Engineer: The target is a rubrerythrin diiron-binding domain-containing protein from Clostridium. Its helical site mixes greasy side chains with charged ones, so how does an 82-residue minibinder cover the first while accommodating the second?

Target sequence: MGYTIIDVLDKLIKVKEIGHNMYAAIVAGEETNARIKTVAKVFAIEKNKHIMTYKSLRNQMITENFEEIDFDIYDKVSKLISRFNYAYPENIMDIKEFLRFSLKFEKENLALVINIQGLFVRTLKDIDSSAYNVLAEIIKEEEKHIRSIEIFVK

Starting binder: MKLLMKLVQMLLRQLSATIDMYADDKVKDKLEDLRKAAEKVQKKFDYDDDDDDDDDDDDGGSKASKELDKLFDELDDLLDDL

Folding the sequences together gives this model.
Amino acid sequence: MGYTIIDVLDKLIKVKEIGHNMYAAIVAGEETNARIKTVAKVFAIEKNKHIMTYKSLRNQMITENFEEIDFDIYDKVSKLISRFNYAYPENIMDIKEFLRFSLKFEKENLALVINIQGLFVRTLKDIDSSAYNVLAEIIKEEEKHIRSIEIFVK
Amino acid sequence: MKLLMKLVQMLLRQLSATIDMYADDKVKDKLEDLRKAAEKVQKKFDYDDDDDDDDDDDDGGSKASKELDKLFDELDDLLDDL
Repeated sequence: MGYTIIDVLDKLIKVKEIGHNMYAAIVAGEETNARIKTVAKVFAIEKNKHIMTYKSLRNQMITENFEEIDFDIYDKVSKLISRFNYAYPENIMDIKEFLRFSLKFEKENLALVINIQGLFVRTLKDIDSSAYNVLAEIIKEEEKHIRSIEIFVK
Repeated sequence: MKLLMKLVQMLLRQLSATIDMYADDKVKDKLEDLRKAAEKVQKKFDYDDDDDDDDDDDDGGSKASKELDKLFDELDDLLDDL
């Protein structure tokens, strides 16, 4: 059995889990500034929303017939994700420094999501335009989130 | 001080948008009350920040700084209940 868009959705879930888990680890840190923890809690909730959206979409689409994705394309996705390996923050004690780190992470995460979703956009739009619109909305939400953070770090 | 006030307002807007369709009405009511409280603190900050009352927020103890701390604490309490 080959790879399909369902397998790519699983990769997108993993990408969002990396972000969620990073913020959750910051919240769990014993020496982390309380203001930073509060911000990280809010950011983690947004990541969880997107994870839940991807999972819901996966469940709705699992009964659809999708063409197999070329292994070279799927392998490219896996390599892109493996290079997106952010270590959890070490000694960030300042809220503005934390927001600068978060901004860099969010921009790189979004670039990865855009690249991955772009690999199947043509196929998905023709087969399930509702699912296509849900995926596009996630990108729009991340762009808005990034712009909100940028205000604080410039 | 200005940074933290803007930050809490941004956090409240993002949280509202994120949970609006999924949270129960009591959580939504608490979030709306907190958003309104943040607006009141912002207005007090604008009036009192004609400066001489809040010069050294990093030194702590200012009236606006204490109200901002309370906003963050209430937000954190709300988040822990989610």

Analyst: All structures and outcomes here are predictions from modeled complexes, not measurements. Initially, binder helix 1 lies along the target's V39, V42, F43 and F152, while helix 3 offers aspartates to the target's R35 and K41.

Engineer: The first round makes the binder replacements L3→M/L11→I/D76→G. What happens?

Analyst: Computed binding goes down sharply. M3 adds contact with target K96, but I11 loses target V39, and glycine gives up the hydrogen bond to target T38 and the salt bridge to K41. Either loss could matter.

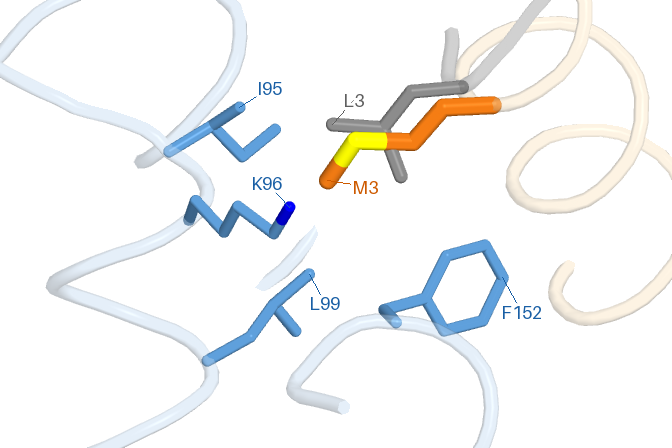
L3→M near target K96 and F152, with the old side chain gray, the new one orange and target residues blue. Here and below, any dashes link polar atoms that lie close in one sampled model; the description keeps to bonds found in a majority of the models.

Engineer: What about M10→F/I19→L/D69→W?

Analyst: Predicted affinity is much lower. F10 additionally reaches target I149, and position 19 still only grazes the target. W69 rests against target R35 but cannot keep the salt bridge, a plausible cost.

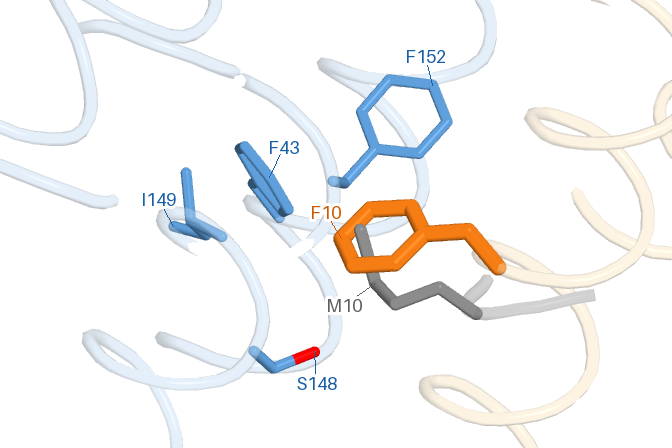
M10→F beside target F43, S148, I149 and F152.

Engineer: And Q14→S/F72→Q/L79→F?

Analyst: That is a poorer predicted binder, and its pose shifts. S14 hydrogen-bonds to target E46 instead of H145, Q72 trades aromatic packing for a hydrogen bond to target T38, and F79 leaves target V42 for V27, A44 and I45. The starting design stays.

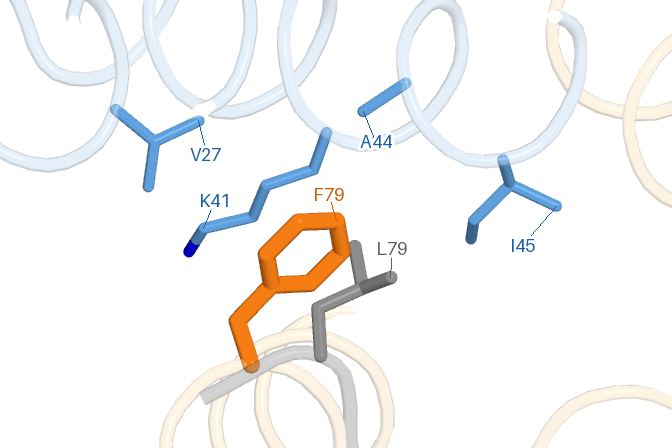
L79→F near target V27, K41, A44 and I45, with the old binder laid onto the new pose.

Engineer: How does L4→M/L7→I/F72→Y fare?

Analyst: Predicted binding is stronger, so all three are carried forward. M4 settles against target R35 and I95, which leucine only brushed. I7 exchanges target V39 and I95 for L99, Y72 retains target R35 and T38, and binder D73 gains a salt bridge to R35. A snugger fit may explain it, though no replacement is isolated.

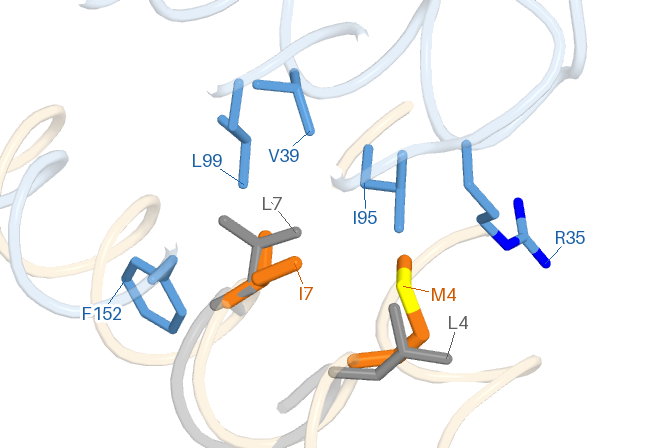
L7→I and L4→M among target R35, V39, I95, L99 and F152.

Engineer: Starting from that design, what does K6→R/D73→N/L79→Q do?

Analyst: It is far inferior by the score, and no reliable complex emerges. N73 removes a charge that paired with target R35, and Q79 puts a polar amide where leucine covered target V42. Those are suspects only, since the new contacts are unknown.

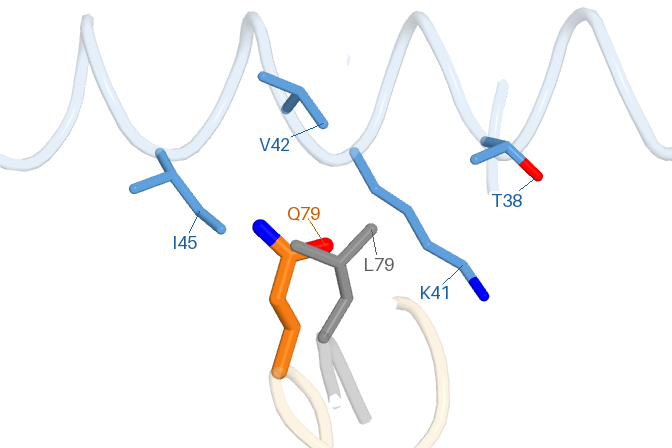
L79→Q near target K41 and V42, with the variant laid onto the earlier design's pose.

Engineer: Suppose the round is L3→K/M4→F/Y22→W.

Analyst: Computed binding goes down. F4 keeps methionine's partners and W22 reaches target M52. However, K3 replaces leucine's packing against target K96 and F152 with a positive charge near K96, which probably repels it.

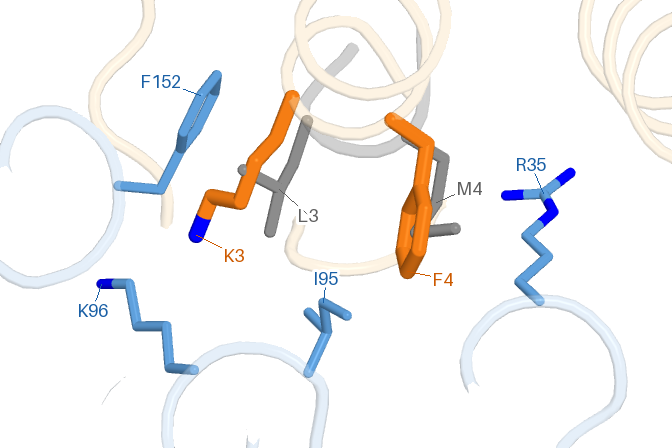
L3→K and M4→F near target R35, I95, K96 and F152.

Engineer: What comes of L3→W/M10→D/Y72→E?

Analyst: Predicted affinity is far lower. W3 spreads across target I95, K96, L99 and F152, and E72 forms a salt bridge with target R35 while losing T38. D10 hydrogen-bonds to target S148 but abandons F43. Placing a carboxylate in that greasy area may outweigh the gains.

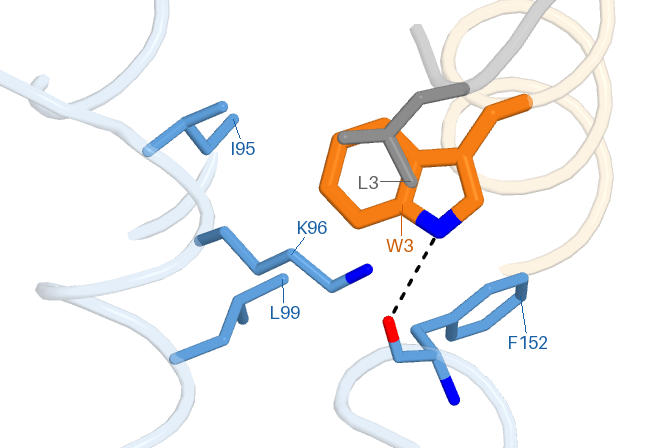
L3→W against target I95, K96, L99 and F152.

Engineer: Next is M10→W/L11→F/D73→W.

Analyst: This is a much poorer predicted binder, with no trustworthy placement on the target. Larger rings may crowd the surface around target V39, V42 and F43, and the salt bridge from binder D73 to target R35 is no longer possible.

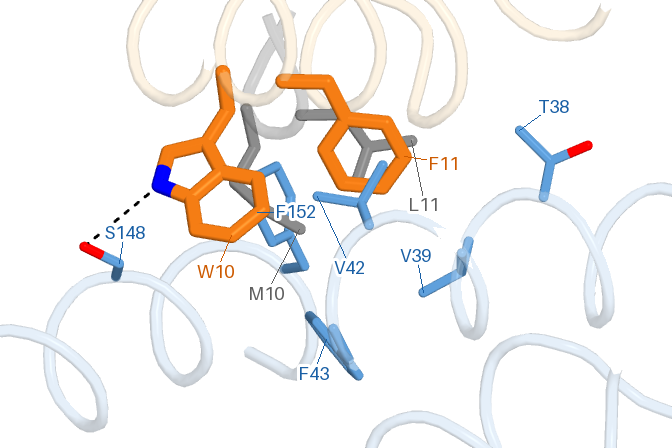
M10→W and L11→F near target V39, V42, F43 and F152.

Engineer: How about M10→Y/A17→D/T18→N?

Analyst: Computed binding is essentially unchanged, so the round four design stays. Y10 leaves target F43 and hydrogen-bonds to H145, while binder Q14 loses its own bond to that histidine. D17, through a backbone interaction, and N18 both hydrogen-bond to target K49. Gains and losses appear to cancel.

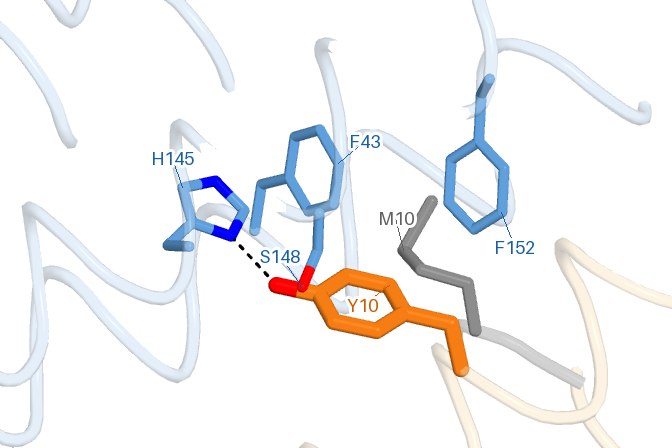
M10→Y beside target F43, H145, S148 and F152.

Engineer: Where does L11→F/I19→Q/D69→E land?

Analyst: Predicted binding is much weaker. Position 19 stays clear of the target, and E69 preserves the salt bridge to target R35. F11 adds target F43, but the binder's I7, M10 and Q14 all lose packing contacts, suggesting that the ring displaces its neighbors.

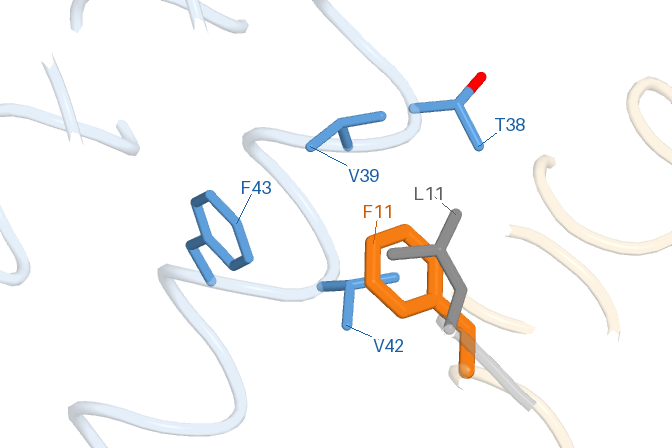
L11→F against target V39, V42 and F43.

Engineer: And K6→L/Q14→M/Y72→M?

Analyst: Computed binding falls steeply. All three retain their packing partners, but M14 cannot reproduce glutamine's hydrogen bonds to target E46 and H145. That may be the cost, although the aromatic ring at binder position 72 disappears too.

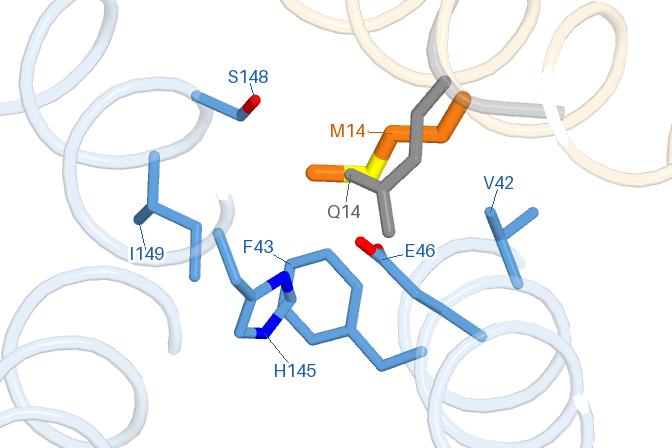
Q14→M among target V42, F43, E46 and H145.

Engineer: What follows from M4→D/L11→Q/D76→S?

Analyst: Predicted affinity drops greatly, and the binder's position becomes uncertain. Polar groups replace the greasy side chains that covered target I95, V39 and V42, and serine cannot form aspartate's salt bridges to target R35 and K41. Any of these could contribute.

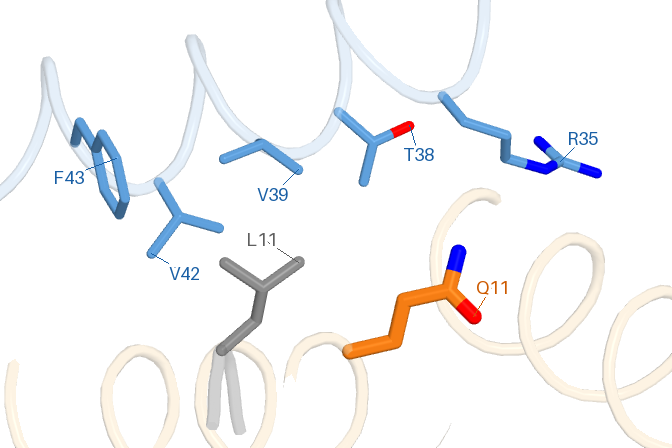
L11→Q near target V39, V42 and F43, with the variant laid onto the earlier design's pose.

Engineer: Take T18→Y/D69→N/D76→F.

Analyst: It is inferior by the score. Y18 keeps target I45 and K49, N69 holds target R35 by a hydrogen bond alone, and F76 lies against target V27, K37, T38 and K41. The extra packing seemingly fails to repay the lost salt bridges.

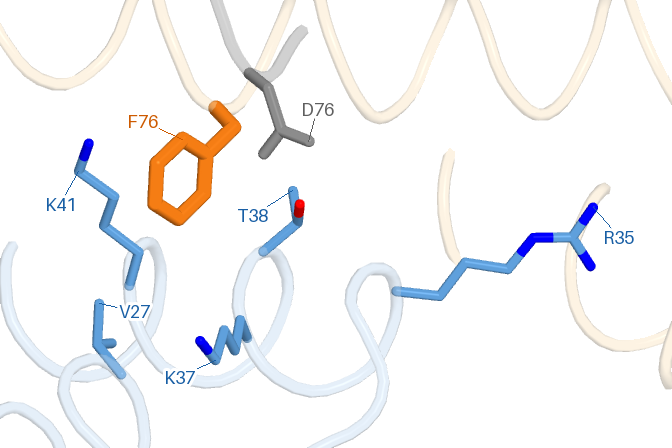
D76→F near target V27, R35, K37, T38 and K41.

Engineer: What does M1→S/T18→S/D20→E give?

Analyst: Predicted affinity is higher, making this the best design so far. Neither S1 nor E20 contacts the target consistently, and S18 only skims target I45 and K49, where threonine packed. Binder I7 regains target I95, and A17 gains a backbone hydrogen bond to target K49. The smaller serine may let the helix settle, but the contacts offer no clear explanation.

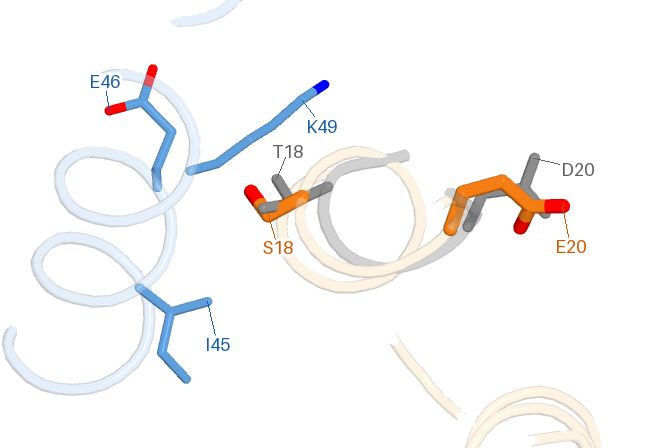
T18→S and D20→E, shown with target I45, E46 and K49.

Engineer: With those kept, what about L15→Q/S18→T/Y22→H?

Analyst: Computed binding goes down substantially. Q15 moves from target I45 to V42, H22 loses target M52, and T18 just brushes target K49. Earlier leading designs contain that threonine, so the lost hydrophobic cover seems the likelier cause.

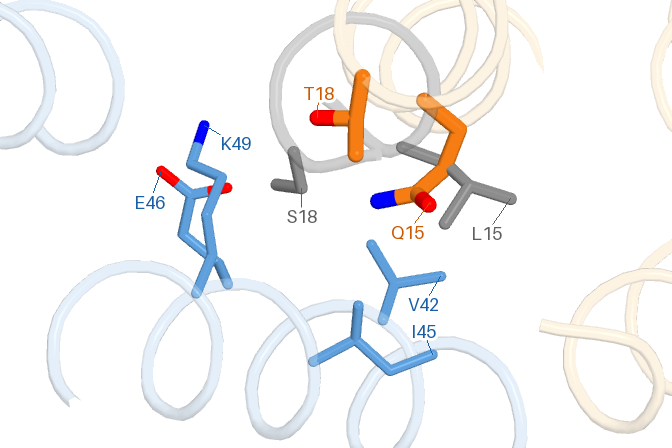
L15→Q and S18→T near target V42, I45, E46 and K49.

Engineer: And Y72→H/D73→L/L75→V?

Analyst: Predicted binding is far weaker. H72 adds target A34 and a hydrogen bond to T38, but L73 forfeits the salt bridge to target R35, and the shorter V75 hardly reaches T38. Those losses probably dominate.

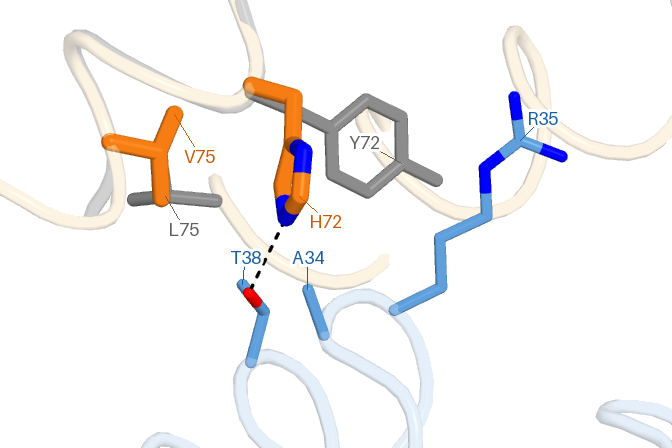
Y72→H and L75→V near target A34, R35 and T38.

Engineer: Which design comes out best overall?

Analyst: The round fourteen design, carrying M1→S/L4→M/L7→I/T18→S/D20→E/F72→Y. It is a far better predicted binder than the start, with a confidently modeled interface.

Final binder: SKLMMKIVQMLLRQLSASIEMYADDKVKDKLEDLRKAAEKVQKKFDYDDDDDDDDDDDDGGSKASKELDKLYDELDDLLDDL

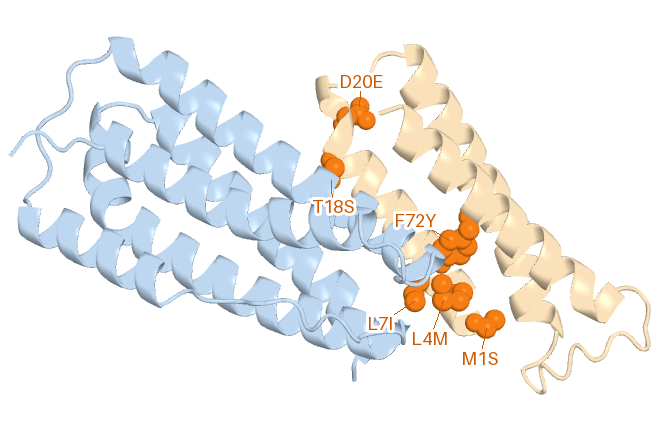
The whole final complex, with the target pale blue, the binder pale orange and side chains that differ from the start as orange spheres.

Engineer: So what does this target want from a binder?

Analyst: The predictions favor moderately sized hydrophobic side chains on helix 1: L3, M4, I7, M10, L11 and L15, covering the target's V39, V42, F43, I45, I95, L99 and F152. Among them, binder Q14 supplies a hydrogen bond to target H145. Farther along, a small S18 is compatible with target K49, and Y22 meets target M52.

On helix 3, they favor the binder's acidic D69, D73, D76 and D80 facing target R35 and K41, with aromatic Y72 and the leucines at 75 and 79 covering target T38 and V42.

They argue against positive charge near target K96, polar replacements at binder positions 11, 15 and 79, a ring at 11, and neutralizing the helix 3 acids. Because replacements come in groups, each preference is an inference, and added contacts alone often fail to raise predicted affinity.